# An antibody Fv against a Nocardia cold-shock domain

Target, a CSD domain-containing protein from Nocardia: MKTGIVAWYDVKLGYGFIARGAGEKDLFVHFSGLADRDARIPVAGDAVVFDIEVGLRGPKAVNARILAGPGGEPQPAAVPERR

Starting Fv: VH: EVQLQESGPSLVKPSQTLSLTCSVTGDSVTSDDSSWIRKFPGNKLEYMGYIGIPGDTFYHPSLKSRISITRDTSKNQYYLQLNSVTTEDTATYYCARDRGYYWGQGTSVTVSS VL: DIVLTQSPATLSVTPGDSVSLSCRASQSVRFMLHWYQQKSHESPRLLIKYVTLSQSGIPSRFSGSGSGTDFTLSINSVETEDFGMYFCQQHNPKSATFGGGTKLEIK

The predicted pose of the binder on its target:
């Protein structure tokens, strides 16, 4: 399991890129690699967790799940509130 | 290691078409976005456009009527075609990939009669 | 149409000085702001992507900050190898523009 921030995702194109840490290449993500696609489409700034699979055109994110909403900082839901 | 090399004419006459090639080694031309950027006299940079991993293209609006970016996977190359050039197109042309992490050496193109 | 305005156009400094280079966007680019260095007779070099993420091999004296419309590249204790042009860039799938650049030169 790897983590990153959505750099951009374009609904019409059906793909985007995930920004990772310093010195790491941005990682391609296709619509089919989005675990939450039926509930929520990623937007720039979303924190995500994912696996990496090497496909025909190189590495890509798969099973990508949104951890936090837009804005680049974790939402309170990424740190569970006590209930 | 990924390497990019521009090639093409250094002199083109006005109204002609400028055609440049970027040769890619160390990576597949389809594994990343492939872009063209130019630097004008006076050190101004212009992002001309790209061809994306699936094959979609984006072009700078001011160039959209006369620019084409294509690729050939069998040769591992991608191309710039700029139609109807003027002296305003005189610049150093760069190919770039991985959203600006890899750059070619640049090729100087002069448009002059 | 997003315009990036870099200031100052030229910075004249002595090695050892600390400097800040400004990039201002005509509308919010959120965190989609990158910095490049171009030395004489070299291709541009990506220094920092997404405002703050330093690239591999970039000296720690370079750092980026800002958000939205106002961004800064900071160089702590400038070295002689740092002189050259610095460009900011915004990039997304439907827009890509460079700032006009700042020339960092020896005083």
């Amino acid at each position: 399991m790897k983590t990153g921030i959505v750099a951009w995702y374009d609904v019409k194109l059906g793909y985007g890129f995930i920004a990772r840490g310093a010195g790491e290449k941005d990682l391609f993500v296709h619509f089919s690699g989005l675990a939450d696609r039926d509930a929520r489409i990623p937007v720039a700034g979303d924190a995500v967790v994912f696996d990496i699979e090497v496909g025909l055109r190189g590495p890509k994110a798969v099973n990508a799940r949104i951890l936090a909403g837009p804005g680049g900082e974790p939402q309170p839901a990424a740190v569970p509130e006590r209930r | 290691e990924v390497q990019l090399q521009e090639s093409g004419p250094s002199l083109v006459k006005p109204s002609q078409t400028l055609s440049l090639t970027c040769s890619v080694t160390g990576d597949s031309v389809t594994s990343d976005d492939s872009s063209w950027i130019r630097k004008f006299p006076g050190n101004k940079l212009e992002y001309m456009g790209y061809i994306g991993i699936p094959g979609d293209t984006f072009y700078h609006p001011s160039l959209k009527s006369r620019i084409s970016i294509t690729r050939d996977t069998s040769k591992n190359q991608y191309y710039l075609q700029l139609n109807s050039v003027t002296t305003e197109d005189t610049a150093t042309y760069y190919c770039a990939r991985d959203r600006g992490y890899y750059w070619g050496q640049g090729t100087s193109v002069t448009v002059s009669s | 149409d997003i315009v990036l305005t870099q200031s100052p156009a030229t910075l004249s400094v002595t090695p050892g000085d600390s400097v800040s280079l400004s990039c201002r966007a005509s509308q919010s680019v959120r965190f989609m702001l990158h910095w490049y260095q171009q030395k004489s007779h070299e291709s541009p070099r990506l220094l920092i992507k997404y405002v703050t993420l330093s690239q591999s091999g970039i000296p720690s004296r370079f750092s980026g900050s800002g958000s939205g419309t106002d961004f800064t590249l900071s160089i702590n204790s400038v070295e002689t190898e740092d002189f050259g042009m610095y460009f900011c860039q915004q990039h997304n799938p439907k827009s890509a523009t460079f700032g006009g650049g700042t020339k960092l030169e020896i005083k």

The site is a stretch of target β-sheet carrying Trp8, Tyr15, Phe17 and Phe28, bordered by loops. The heavy chain meets the last three and Arg57, the light chain covers Trp8 and a patch of alanines, and both reach Asp26.

Nothing here is measured: every structure and outcome comes from computational prediction. Each mutant is compared with the template, the best design up to that point. Numbering is sequential along each chain, and residues without a heavy-chain or light-chain label belong to the target.

## The light chain and the alanine patch

When heavy-chain Asp33→Phe and light-chain Tyr50→His, Pro93→Ala and Lys94→Arg are introduced together, the predicted complex is weaker. The mutant has no reliable pose. The substitutions disturb contacts with Phe17, Asp26 and Trp8 at once, so none can be singled out.

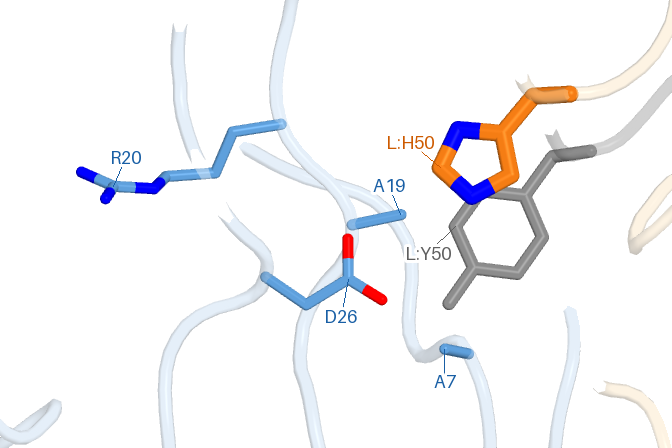
Light-chain Tyr50→His near Ala7, Ala19 and Asp26, with the old side chain gray, the new one orange and target residues blue. Here and below, any dashes link polar atoms that lie close in one sampled model; a bond that most other predictions lack is treated as absent in the text.

The light-chain Arg30→His form is predicted to grip the target about as tightly as the template. The arginine lies against Ala44 and hydrogen-bonds to its backbone, while the histidine makes no lasting contact. That interaction appears to be worth little.

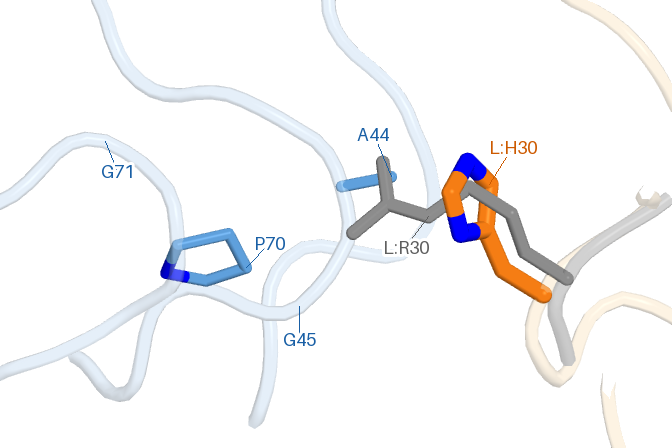
Light-chain Arg30→His beside Ala44 and Gly45.

For light-chain Tyr50→Ser, the computed result is a large loss of binding. The tyrosine covers Ala7 and Ala19 and hydrogen-bonds to Asp26. The mutant cannot be placed with confidence, but serine is presumably too short to do either job, despite keeping a hydroxyl.

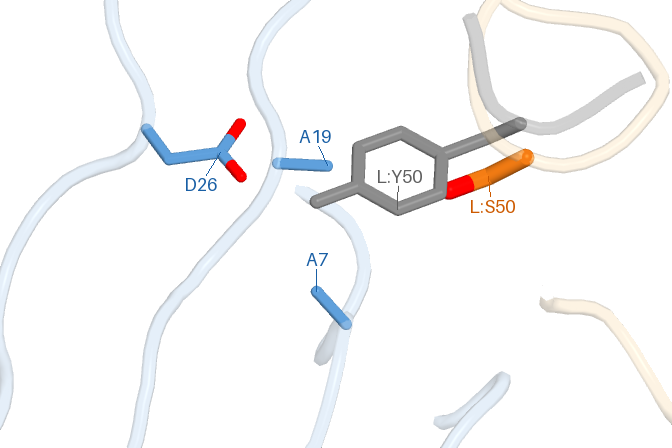
Light-chain Tyr50→Ser with Ala7, Ala19 and Asp26.

## Around Tyr15

The heavy-chain Asp56→Arg mutant is judged a worse binder in the prediction. The aspartate sits against Leu13 and Tyr15 and hydrogen-bonds to the latter, a natural pairing of carboxylate and phenol. Arginine is longer and cannot accept that bond, which may explain the loss, though its pose is uncertain.

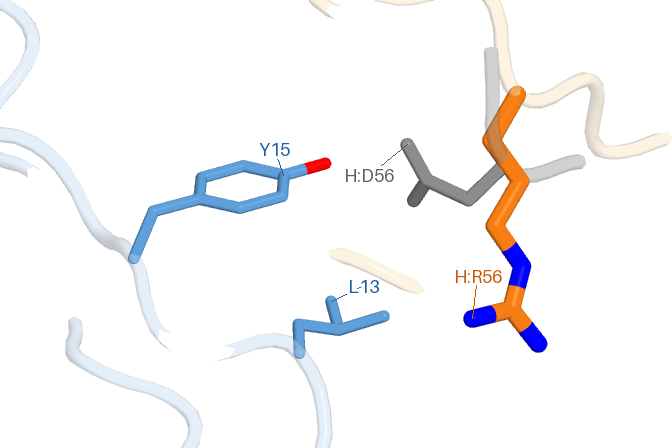
Heavy-chain Asp56→Arg next to Leu13 and Tyr15.

## Across the light-chain face

With light-chain Phe31→Tyr, the modelled complex is far weaker. The phenylalanine rests on Ala7, Ala44 and Gly45, whose small size lets a ring lie close to the backbone. No dependable pose emerges, but I suspect the added hydroxyl finds neither room nor a partner.

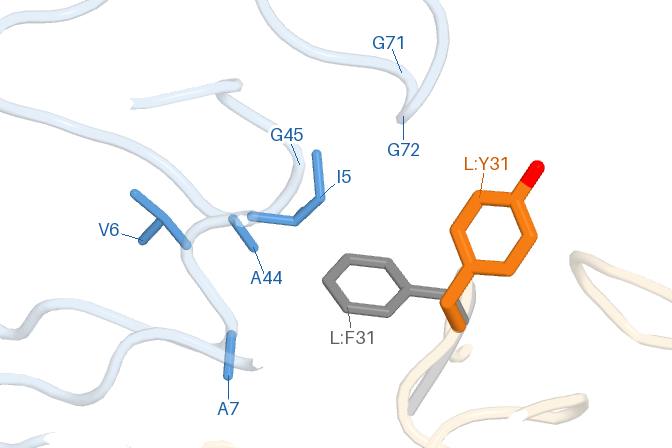
Light-chain Phe31→Tyr, overlaid on the template pose, with Ile5, Ala7, Ala44 and Gly45.

The light-chain Ser56→Thr form is expected to hold the target about equally well. Both side chains only graze Gly23, so the extra methyl group has little to act on.

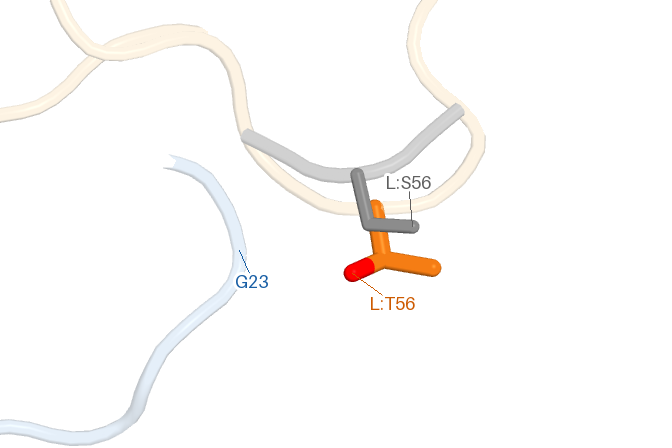
Light-chain Ser56→Thr near Gly23.

Combining heavy-chain Arg99→Ile with light-chain Arg30→Trp, Leu53→Gln and Pro93→Ile gives a large loss in predicted binding, and no trustworthy pose. Heavy-chain Arg99 lies against Phe17 and forms a salt bridge with Asp26, which isoleucine cannot replace. That is one possible cause, but the contacts with Ala44 and Trp8 are also in play.

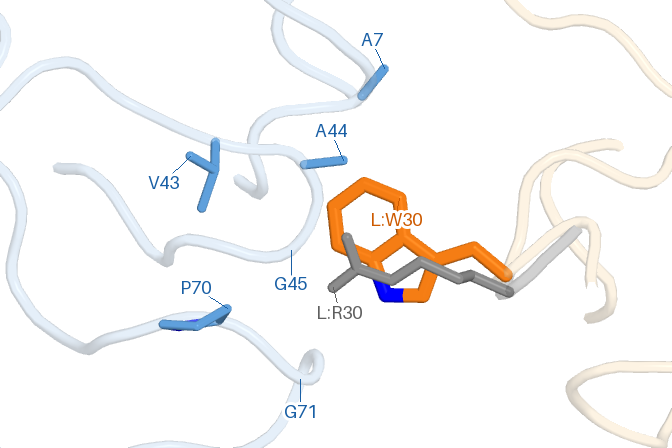
Light-chain Arg30→Trp, overlaid on the template pose, near Val43, Ala44 and Gly45.

Light-chain Tyr50→Arg is rated far worse than the template in computed binding. Arginine could in principle pair with Asp26, yet no convincing complex forms. As with serine, the likely deficit is the ring, which both covers the alanines and holds a hydrogen-bonding group in place.

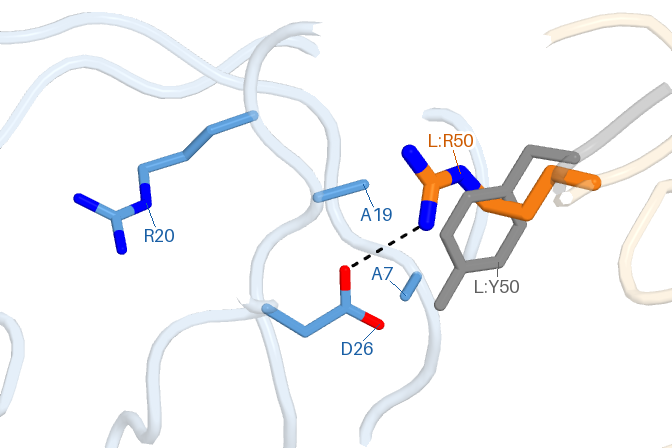
Light-chain Tyr50→Arg with Ala7, Ala19 and Asp26.

When light-chain Met32→Asn is introduced, the predicted complex is tighter. The methionine leans on Ala7 and Trp8, whereas the asparagine hydrogen-bonds to the Ala7 backbone, and light-chain Pro93 gains contact with Asp10. A short amide seems to suit this exposed strand backbone better than a flexible nonpolar chain. This mutant becomes the template.

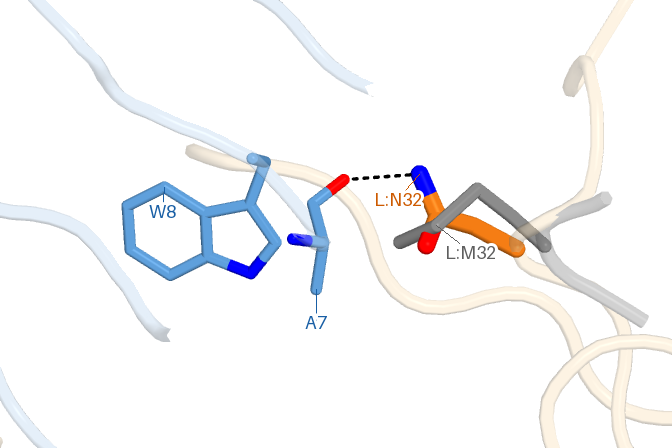
Light-chain Met32→Asn beside Ala7 and Trp8.

## The heavy chain and the aromatic face

The form carrying heavy-chain Asp33→Met, Pro54→Val and Arg99→Ile with light-chain Lys94→Trp is predicted to grip far less tightly. Its position on the target is unresolved. The heavy-chain substitutions alter contacts with Tyr15, Phe17, Phe28 and Asp26, while light-chain Lys94 only skims Asp10. Heavy-chain Arg99→Ile again accompanies a large loss, but is never tested alone.

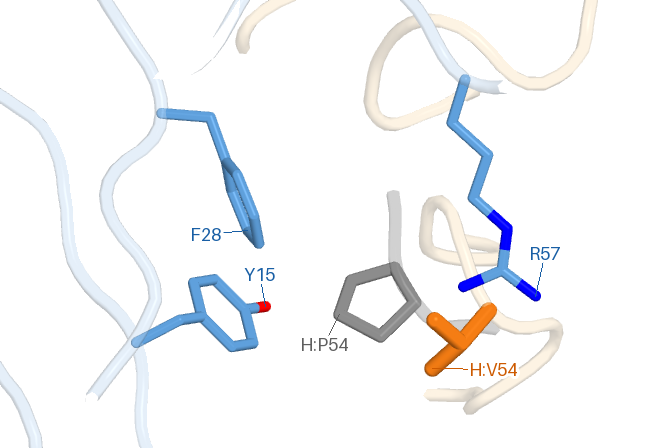
Heavy-chain Pro54→Val, overlaid on the template pose, with Tyr15, Phe28 and Arg57.

For heavy-chain Asp56→His, the modelled result is a loss of binding. The histidine keeps a hydrogen bond to Tyr15 and adds contact with Leu13; heavy-chain Asp33 and light-chain Pro93 also pick up those two residues, respectively. However, heavy-chain Pro54 leaves Phe28 and light-chain Arg30 no longer rests on Ala44. Taken with the arginine mutant, this suggests a preference for a small, acidic side chain.

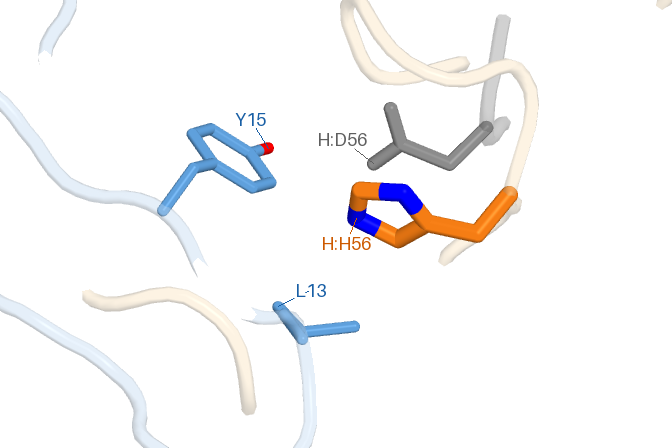
Heavy-chain Asp56→His next to Leu13 and Tyr15.

Heavy-chain Thr30→Leu, Asp32→Ile and Tyr50→Arg with light-chain Phe31→Ser are judged far worse in predicted binding, with no settled pose. The set removes the salt bridge from heavy-chain Asp32 to Lys25 and the ring over Ile5 and the alanine patch, and changes a contact with Arg57. Heavy-chain Tyr50 has no stable target contact to lose. The effects cannot be separated.

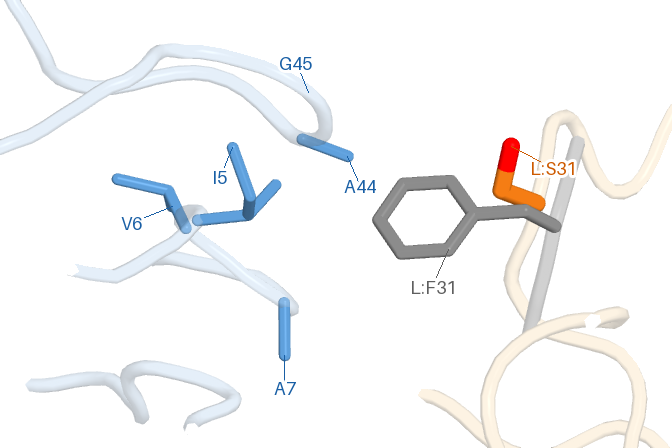
Light-chain Phe31→Ser with Ile5, Ala7, Ala44 and Gly45.

With heavy-chain Ile53→Phe, the computed complex is weaker. The isoleucine touches Phe17, Phe28 and Arg57, and the phenylalanine keeps only the last two. Heavy-chain Asp33 also loses Phe17, and the contacts around Lys25 reshuffle. The poorer coverage of Phe17 may be what costs binding.

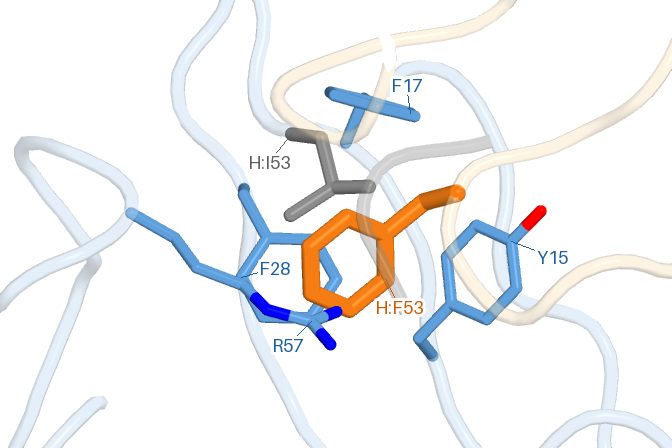
Heavy-chain Ile53→Phe among Tyr15, Phe17, Phe28 and Arg57.

The form combining heavy-chain Asp33→Ile, Ile53→Tyr and Pro54→Phe with light-chain Leu53→Gln is predicted to grip more tightly, and becomes the template. Heavy-chain Ile33 puts a nonpolar group against Phe17 and reaches Trp8. Heavy-chain Tyr53 retains Phe17, Phe28 and Arg57, adds Tyr15, and makes hydrogen bonds involving backbone with Tyr15 and Arg57. Heavy-chain Phe54 extends the proline's footprint to His30 and Arg57, and light-chain Gln53 hydrogen-bonds to the Gly21 backbone.

Nearby, heavy-chain Ser31 bonds to the Arg57 backbone as heavy-chain Thr30 lets go of that residue, and heavy-chain Asp27 and Asp32 lose contacts with Lys25. Fuller burial of the aromatic face is a plausible explanation, but the credit belongs to the set.

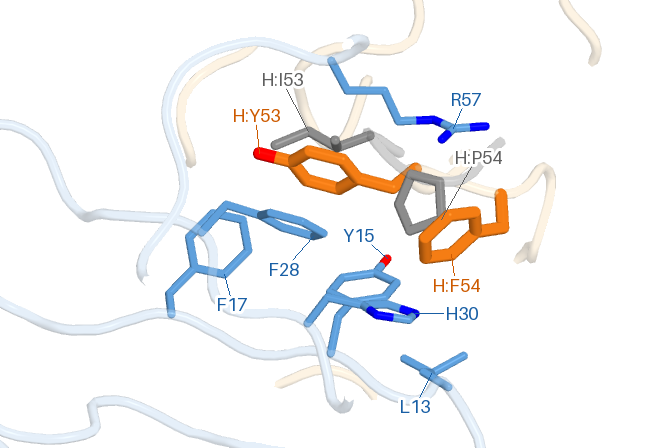
Heavy-chain Ile53→Tyr and Pro54→Phe with Tyr15, Phe17, Phe28, His30 and Arg57.

For heavy-chain Ser31→Gln, Ile33→Arg and Tyr53→His with light-chain Pro93→Phe, the prediction is a large loss of binding. No firm pose shows the cause. The set brings a charge to Trp8 and Phe17, shrinks the central ring, and enlarges the residues facing Arg57 and Asp10, any of which could spoil the fit.

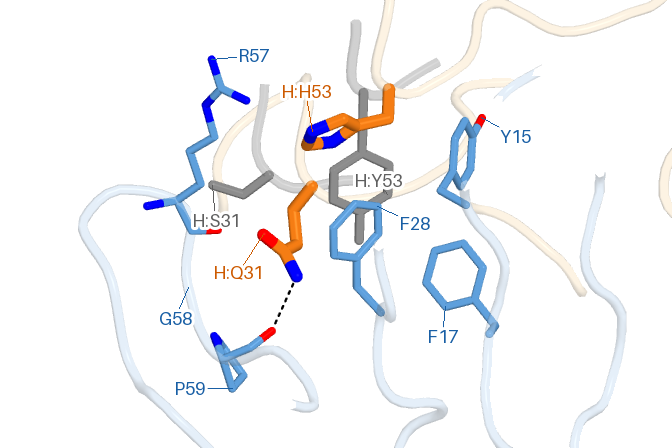
Heavy-chain Tyr53→His and Ser31→Gln with Tyr15, Phe17, Phe28 and Arg57.

## The alanine patch and the Lys25–Asp26 loop

Light-chain Phe31→Asn is rated worse in modelled binding. The asparagine keeps none of the ring's contacts with Ile5, Ala7 and Ala44, and light-chain Arg30 loses its bond to the Ala44 backbone. With tyrosine also disfavored, this patch seems to want a wholly nonpolar ring.

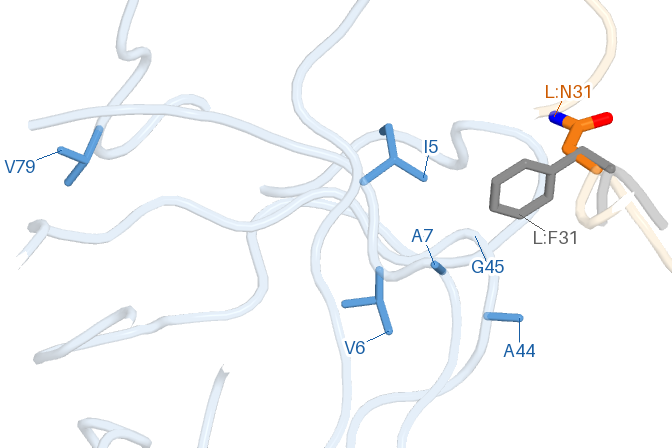
Light-chain Phe31→Asn with Ile5, Ala7 and Ala44.

When heavy-chain Asp98→Glu is introduced, the predicted complex is tighter, and this mutant becomes the template. The aspartate's salt bridge to Lys25 disappears, and the glutamate only brushes Asp26. Heavy-chain Arg99 trades its Asp26 salt bridge for a backbone-to-backbone hydrogen bond and settles against Lys25, despite their like charges. Backbone pairing may help, but the contacts do not readily explain the gain.

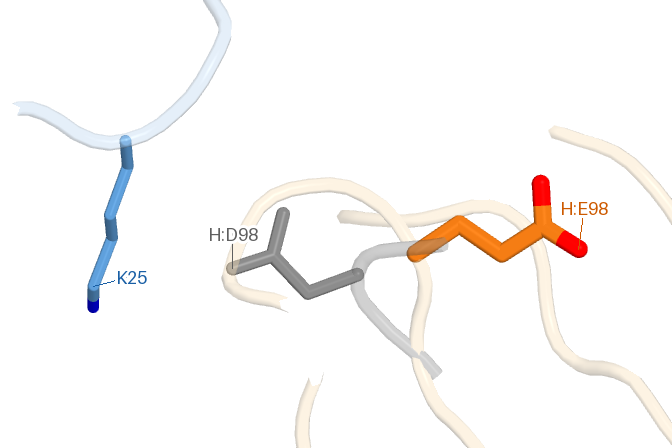
Heavy-chain Asp98→Glu near Lys25.

The light-chain Tyr50→Met form is predicted to grip far less tightly. Methionine keeps Ala7 but loses Ala19 and Asp26, hydrogen bond included, and the pose shifts. Heavy-chain Ile33 leaves Tyr15 and heavy-chain Tyr102 loses its bond to Lys25; heavy-chain Arg99 regains its salt bridge without rescuing the complex. Nonpolar bulk alone apparently cannot replace this tyrosine.

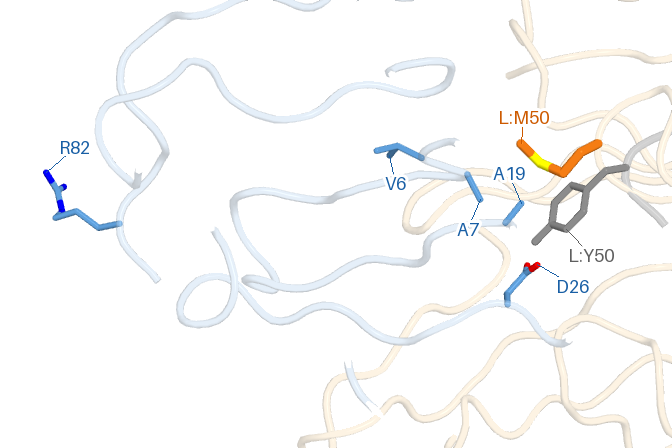
Light-chain Tyr50→Met with Ala7, Ala19 and Asp26.

## What the target wants

The best design carries heavy-chain Asp33→Ile, Ile53→Tyr, Pro54→Phe and Asp98→Glu, and light-chain Met32→Asn and Leu53→Gln. It is predicted to bind far better than the starting Fv, with a confidently modelled interface.

Final Fv: VH: EVQLQESGPSLVKPSQTLSLTCSVTGDSVTSDISSWIRKFPGNKLEYMGYIGYFGDTFYHPSLKSRISITRDTSKNQYYLQLNSVTTEDTATYYCARERGYYWGQGTSVTVSS VL: DIVLTQSPATLSVTPGDSVSLSCRASQSVRFNLHWYQQKSHESPRLLIKYVTQSQSGIPSRFSGSGSGTDFTLSINSVETEDFGMYFCQQHNPKSATFGGGTKLEIK

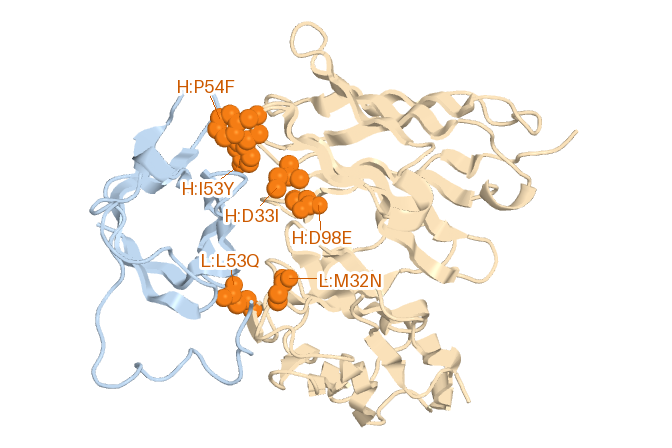
The final complex, with the target pale blue, the binder pale orange and the side chains that differ from the start as orange spheres.

The predictions most clearly favor keeping two light-chain rings: Phe31 on the nonpolar patch around Ala7 and Ala44, and Tyr50 covering Ala7 and Ala19 while bonding to Asp26. Every replacement tried alone at either position lowers predicted binding, even one that merely adds a hydroxyl.

On the aromatic face, they favor heavy-chain Ile33, Tyr53 and Phe54, supported as a group with light-chain Gln53; phenylalanine alone at heavy-chain position 53 is disfavored. Beside Tyr15, heavy-chain Asp56 is preferred to the larger histidine or arginine.

At the margins, the predictions favor short polar residues that can reach target backbone, as light-chain Asn32 does when introduced. Around Lys25 and Asp26 they favor heavy-chain Glu98, with heavy-chain Arg99, Tyr101 and Tyr102 and light-chain Lys49 making the contacts, although those four are not individually tested. Light-chain positions 30 and 56 tolerate the substitutions tried alone. Avoid trading a well-seated ring for a possible charge pair: on this target, salt bridges are a poor guide to predicted binding.